The target is the PAZ domain of protein argonaute 7 from Oryza sativa subsp. japonica.

Target sequence: KRCDFLKDLPQKKTRALAEEEHREVEKALKNIRVFVCHRETNQRYHVHSLTKETTENLKFRDRSGKDLMVVDYFKEHYNHDIQFRNLPCLQIGRSKPCYVPMELCVVCE

Starting nanobody (VHH), numbered sequentially rather than by an antibody scheme: QLQLVESGGGLVQAGGSMRLSCAASRNVRKDPVGWHRQAPGKQRELVAKILSGSTNYADSVKGRFTISRDNTKNTVYLQMNSLKVEDTAVYYCAAEIPLDPDDYWGQGTQVTVSS

Co-folded model of the target and the binder:
Amino acid sequence: KRCDFLKDLPQKKTRALAEEEHREVEKALKNIRVFVCHRETNQRYHVHSLTKETTENLKFRDRSGKDLMVVDYFKEHYNHDIQFRNLPCLQIGRSKPCYVPMELCVVCE
Amino acid sequence: QLQLVESGGGLVQAGGSMRLSCAASRNVRKDPVGWHRQAPGKQRELVAKILSGSTNYADSVKGRFTISRDNTKNTVYLQMNSLKVEDTAVYYCAAEIPLDPDDYWGQGTQVTVSS
């Protein structure tokens, strides 16, 4: 399931974004709407930012206070092996952390 | 998309018992799942929540209600004992999934406790 954002960046599987690339991609995506591929919904989500961490290194704290790796969460809950682990995630929620790997997002419009 | 379907509601006499079921369309064994209720003209309130094996109850139902989970059926239950007229409400199942900006709610099931 390839998301629209990544169709033009095939080498991104092998390296992280340079600092300048990160800033440019974040600027381009900020406030854009996306669909997510890992859930059965037609809801459009607002992109607020890119995470500073790569998806491979990104953790979040669940409501019990336990730290979980994003890559482990997507494997366990959606049976999805993240392929572009060296890219940041999108932050698509305002009221709580909501990280989605870029490979699972499709830009609207 | 996670779908939640409540069942088991109906009419029951005060002092009686009833078990509600919340069937999930996929595995929710590691997700917080809770029961809420809303009586006419009142705000929705949390009744019980289960997370990992920890349970939490509203003071008004402690000792009378028990939340449990059957992971083999993707189902969360609310066992309601010693029912009171004040327990009359629509009962909703809800899941708050990590990293998901939305909360998931069922359509609700009516519980009516008669004196």
């Amino acid at each position: 399931k390839r998301c629209d954002f990544l169709k033009d960046l095939p080498q991104k599987k092998t390296r992280a974004l340079a600092e300048e690339e990160h800033r440019e991609v974040e600027k381009a995506l900020k406030n854009i709407r996306v669909f997510v591929c890992h859930r059965e919904t037609n809801q459009r989500y607002h992109v607020h930012s890119l995470t500073k961490e790569t998806t491979e290194n990104l953790k979040f704290r669940d409501r019990s206070g336990k730290d979980l790796m994003v890559v482990d969460y997507f494997k366990e809950h959606y049976n999805h092996d993240i392929q572009f682990r060296n890219l940041p995630c999108l932050q698509i929620g305002r009221s709580k952390p909501c990280y989605v790997p870029m490979e699972l997002c499709v830009v609207c419009e | 998309q996670l779908q939640l379907v409540e069942s088991g509601g109906g009419l029951v006499q005060a002092g009686g018992s009833m078990r509600l079921s919340c069937a999930a369309s996929r595995n929710v064994r590691k997700d917080p799942v809770g029961w809420h209720r809303q009586a006419p003209g009142k705000q929705r309130e949390l009744v019980a929540k289960i997370l990992s094996g920890s349970t939490n109850y509203a003071d008004s139902v402690k000792g009378r209600f028990t939340i449990s989970r059957d992971n083999t059926k993707n189902t969360v239950y609310l066992q309601m004992n010693s029912l009171k007229v004040e327990d009359t409400a629509v009962y909703y199942c809800a899941a708050e999934i990590p990293l998901d900006p939305d909360d998931y709610w069922g359509q609700g099931t009516q519980v009516t406790v008669s004196s």

All structures and effects on binding described here are computed, not measured.

## Candidate 1

The replacements are K30→Y + L51→I + S52→R, the first in the binder's CDR1 loop and the others in CDR2. None of the old residues touches the target steadily. Against the starting design, the prediction is better binding.

Y30 now rests against target E76, and I51 against target R63 and S64. R52 forms a salt bridge with target D62 and a hydrogen bond to S64, despite the nearby positive charge of K66. Elsewhere, binder D102 and D103 lose their links to target Q43 and K96. Recruiting CDR1 and CDR2 probably outweighs these costs, though no single replacement can take the credit. This design becomes the running best.

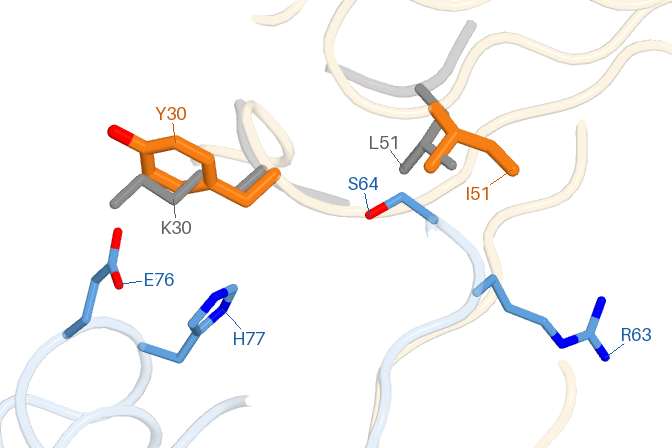
K30→Y and L51→I, with old side chains in gray, new ones in orange, and target R63, S64, E76 and H77 in blue. The close-ups each come from a single predicted structure, whose polar contacts are dashed; the discussion ignores those that don't recur across predictions.

## Candidate 2

Y30→R + P32→Q + D102→P alters CDR1 residues lying against target E76 and R63, respectively, and a CDR3 aspartate hydrogen-bonded to target Y45. The variant's predicted grip is far looser than the running best's.

The model cannot place it reliably, so its contacts are unknown. Proline cannot reproduce the aspartate's hydrogen bond, and removing one proline while adding another may reshape both loops.

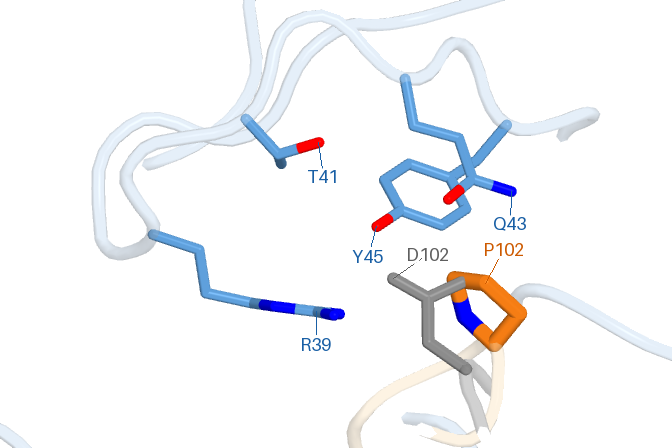
D102→P beside target R39, T41, Q43 and Y45.

## Candidate 3

P101→Q replaces a CDR3 proline nestled against target Y45, I92 and C98. Per the model, it probably impairs recognition severely.

No dependable bound arrangement emerges. The compact ring likely suits this largely nonpolar patch while stiffening the loop, and a flexible, polar glutamine would serve neither role well.

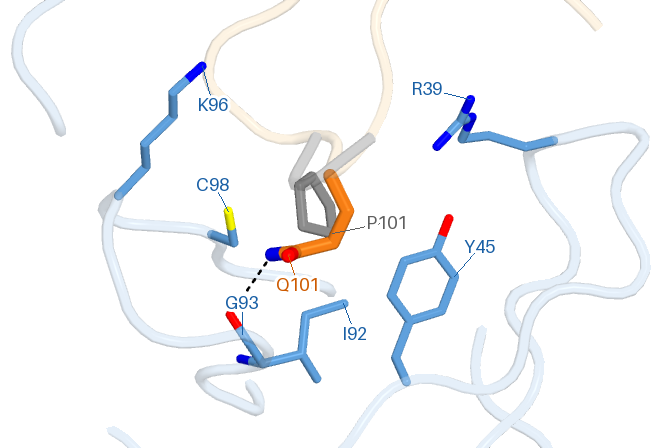
P101→Q among target R39, Y45, I92 and C98.

## Candidate 4

I97→L + D100→E + P101→E falls within CDR3. I97 only grazes target Y73 and Y78, D100 forms a salt bridge with target R39, and P101 meets target Y45, I92 and C98. The computed consequence for complex formation is a loss.

The new contacts are uncertain. Glutamate preserves the charge at position 100 but lengthens its reach, while at 101 it brings charge to a mostly nonpolar surface. Either could contribute.

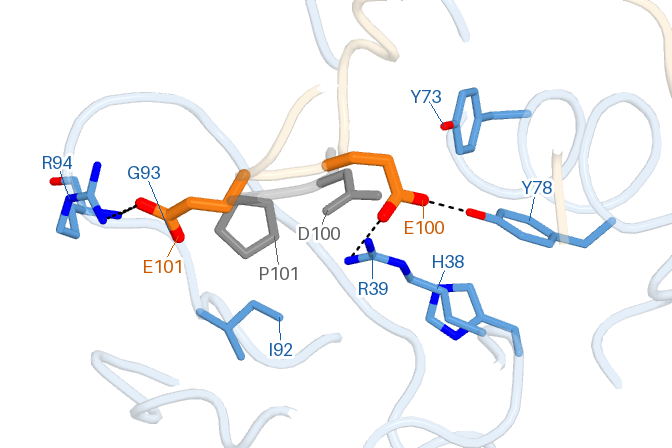
P101→E and D100→E, with target residues including R39, Y73, Y78 and I92.

## Candidate 5

P98→Y changes a CDR3 proline that touches target F60 and Y73 and makes a backbone hydrogen bond to the latter. Relative to the running best, it makes the predicted interaction much stronger.

Y98 keeps those contacts, extends to target D62 and R63, and hydrogen-bonds to the R63 backbone. The larger ring probably covers surface that proline cannot reach, with the hydroxyl available as a polar anchor. CDR1 also gains: R26 meets target H77 and Y78, and N27 hydrogen-bonds to target E76, although binder L99 and D102 give up some packing. Y98 is carried forward with Y30, I51 and R52 in the new running best.

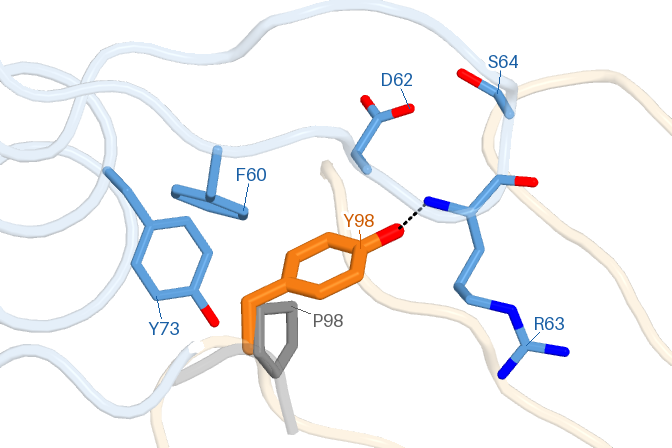
P98→Y beside target F60, D62, R63, S64 and Y73.

## Candidate 6

K49→R + R52→L + D100→A spans CDR2 and CDR3. K49 has no lasting target contact, whereas R52 and D100 form salt bridges with target D62 and R39, respectively. Compared with the running best, modelled binding is far worse.

The model settles on no clear complex. Neither leucine nor alanine can pair with a charge, so removal of the salt bridges is a plausible cause.

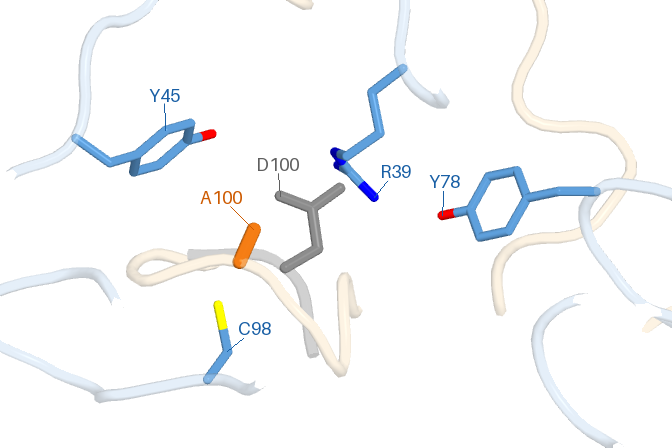
D100→A with target R39, Y45, Y78 and C98.

## Candidate 7

R52→S + E96→T + D100→I replaces the binder's salt-bridge partners for target D62, R63 and R39, in that order. This variant is expected to hold the target much more loosely than the running best does.

Its position on the target is unresolved. The new side chains are all neutral, which suggests that matching the target's charges matters, without showing which pairing matters most.

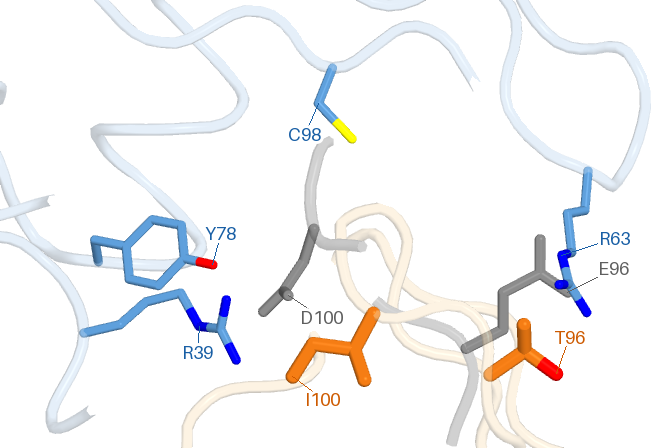
D100→I and E96→T near target R39, R63, Y78 and C98.

## Candidate 8

In I51→L + R52→Y + D102→Y, the old isoleucine lies against target R63 and S64, and the arginine pairs with target D62. The aspartate forms a salt bridge with target R39 and a hydrogen bond to Y45. According to the model, recognition probably suffers greatly.

There is no trustworthy structure to inspect. Both tyrosines put a neutral ring where a paired charge stood, a likelier source of harm than the conservative change to leucine.

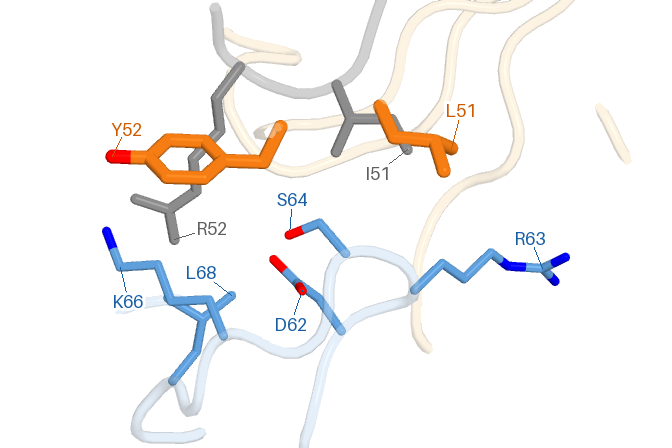
R52→Y and I51→L beside target D62, R63, S64, K66 and L68.

## Candidate 9

R26→Y replaces a CDR1 arginine that lies along target H77 and Y78. For complex formation, the predicted result is a large loss.

Y26 makes no persistent contact with the target. Arginine's flexible stem and flat, charged tip can settle against aromatic rings, and the stiffer tyrosine apparently cannot adopt the same position.

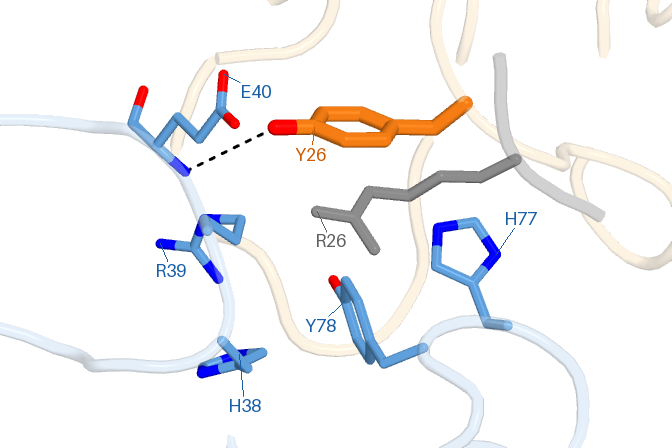
R26→Y with target H38, R39, E40, H77 and Y78.

## Candidate 10

R52→Y, now alone, changes the CDR2 partner of target D62. Relative to the running best, it makes the computed interaction much weaker.

The binder cannot be positioned with confidence, but tyrosine has no positive charge to offer the target's aspartate, which probably explains the loss. This replacement is damaging even without its companions from candidate 8.

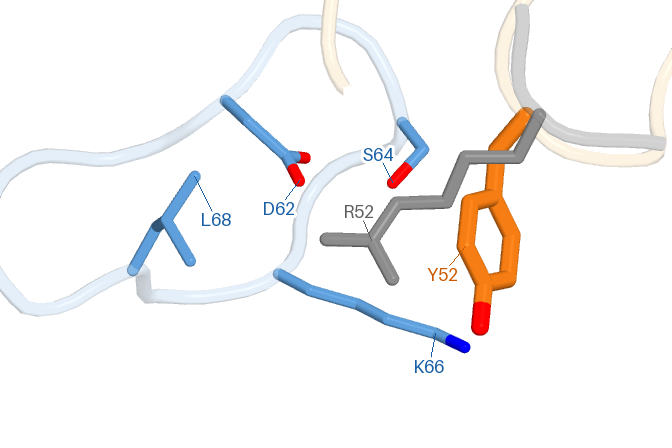
R52→Y, laid onto the earlier design's pose, near target D62, S64, K66 and L68.

## Candidate 11

D102→Y isolates the change to the CDR3 aspartate that pairs with target R39 and hydrogen-bonds to Y45. Set against the running best, predicted binding is far worse.

Y102 lies against target Q43 and Y45 and hydrogen-bonds to Q43, but the aspartate's polar links are gone. Binder D31 and L99 gain contacts, while Q1 leaves target E40. The new contacts seem a poor exchange for a carboxylate that engages the target's arginine and tyrosine together.

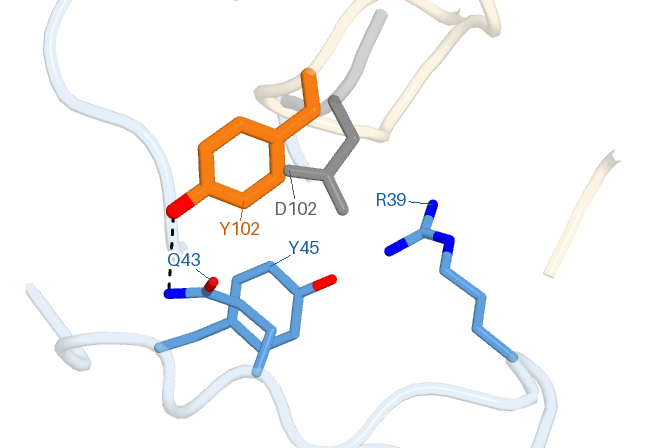
D102→Y beside target R39, Q43 and Y45.

## Candidate 12

R26→S + Y98→M + P101→V affects CDR1 and CDR3. R26 touches target H77 and Y78, Y98 spans target F60, D62, R63 and Y73, and P101 meets target Y45 and C98. The modelled grip is far looser than before.

No reliable picture of the complex results. Serine lacks arginine's reach, methionine lacks tyrosine's ring and hydroxyl, and valine restrains the backbone less than proline. Any of these may matter.

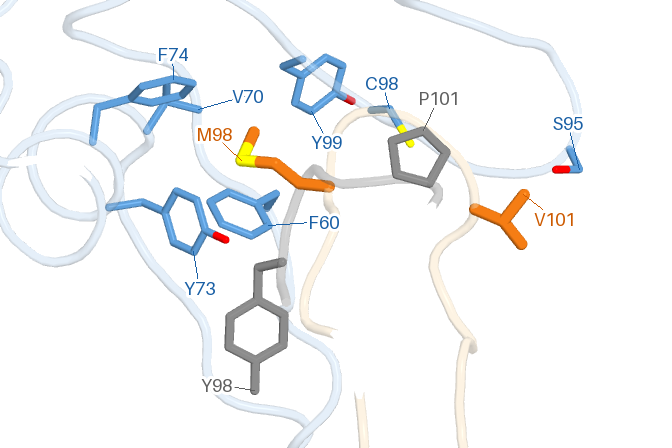
Y98→M and P101→V among target F60, V70, Y73, F74, C98 and Y99.

## Candidate 13

P101→W exchanges the CDR3 proline resting on target Y45 and C98 for tryptophan. The model indicates that recognition is probably badly impaired.

The bound geometry remains undetermined. Since polar glutamine and bulky, hydrophobic tryptophan both fare poorly, the position appears to depend on proline's small size or backbone constraint more than on hydrophobicity alone.

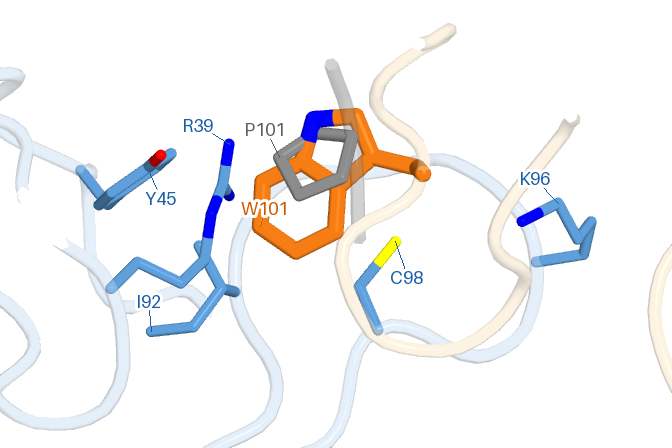
P101→W with target R39, Y45, I92, K96 and C98.

## Candidate 14

R52→S returns the CDR2 arginine paired with target D62 to the starting serine. The expected effect on complex formation is a heavy loss.

S52 merely brushes target S64, and the salt bridge disappears. In CDR1, N27 loses packing against target E76, and Y30 against target L68 and Y73. The arginine may therefore help seat the neighboring loop as well as its own.

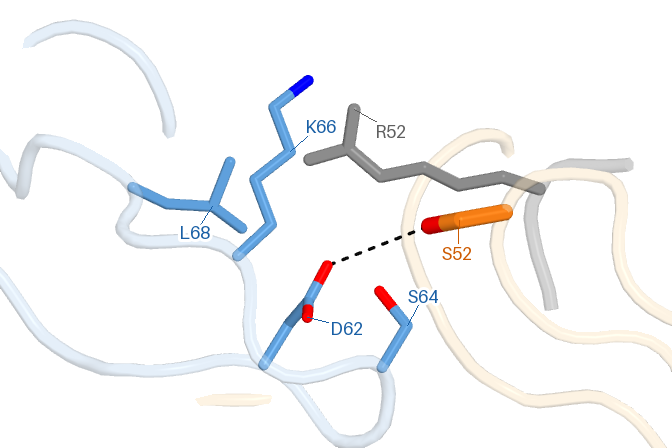
R52→S near target D62, S64, K66 and L68.

## Candidate 15

R29→H + D31→H + D100→T alters charged residues in CDR1 and CDR3. R29 pairs with target E76, D31 hydrogen-bonds to target Y73, and D100 pairs with target R39. Relative to the running best, the predicted interaction becomes much weaker.

H29 has no stable contact, while H31 keeps the bond to target Y73 and also touches H77. T100 hydrogen-bonds to target R39 and, through its backbone, to K96. Binder N27 also loses its hydrogen bond to target E76. The added hydrogen bonds probably fail to make up for the lost salt bridges, though the replacements' effects cannot be separated.

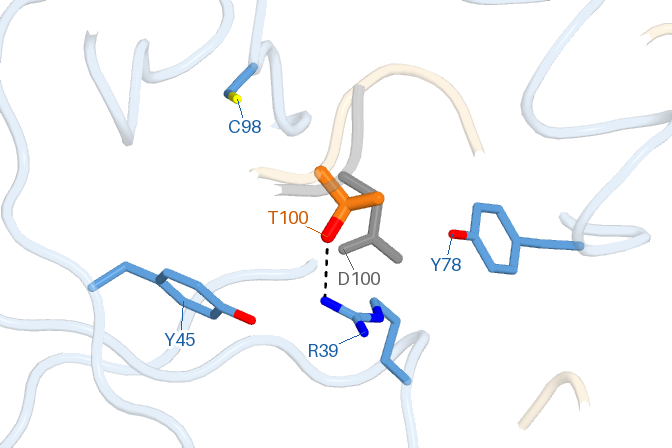
D100→T beside target R39, Y45, Y78 and C98.

## Candidate 16

R52→K puts lysine in place of the CDR2 arginine paired with target D62. The computed comparison with the running best comes out far worse.

No convincing arrangement is found, so contacts cannot explain the result. Lysine retains the charge, which suggests that arginine's longer reach or forked hydrogen-bonding group also matters.

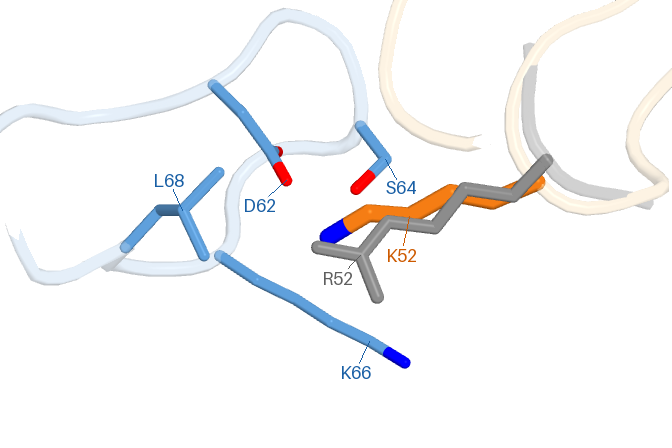
R52→K, superimposed on the earlier design's pose, near target D62, S64, K66 and L68.

## What the target asks of a binder

The best design overall is candidate 5, carrying K30→Y + L51→I + S52→R + P98→Y. Its interface is confidently modelled, and it is predicted to bind far better than the starting design.

Final sequence: QLQLVESGGGLVQAGGSMRLSCAASRNVRYDPVGWHRQAPGKQRELVAKIIRGSTNYADSVKGRFTISRDNTKNTVYLQMNSLKVEDTAVYYCAAEIYLDPDDYWGQGTQVTVSS

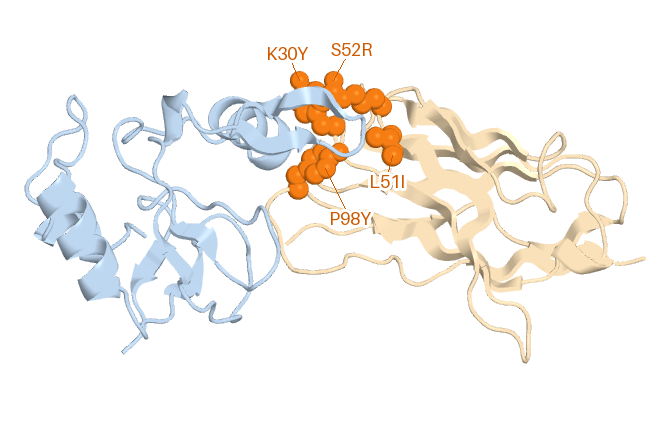
The final complex, with the target in pale blue, the binder in pale orange and side chains that differ from the start as orange spheres.

The predictions favor a CDR3 that fits the target's aromatic and nonpolar surface. Tyrosine at binder position 98, the only replacement shown to help on its own, covers target F60 and Y73 and reaches the R63 backbone. Beside it, L99 contacts target F60, V70, F74, P97 and Y99, and a compact proline at 101 meets target Y45 and C98.

Around this center, they favor matched charges: arginine at binder position 52 for target D62, and aspartate at 102 for target R39 and Y45. Arginine is also preferred at 26, against target H77 and Y78. Binder R29, E96 and D100 pair with target E76, R63 and R39, respectively, while Y30 and I51 add packing, but support for these residues comes only from combined replacements.

The predictions disfavor neutralizing the paired charges, putting glutamine or tryptophan at 101, and treating lysine as a substitute for arginine at 52. Aromatic bulk is no general remedy: tyrosine improves predicted binding at 98, where it preserves and extends existing contacts, but weakens it at 26, 52 and 102, where it displaces a charged residue already engaged with the target.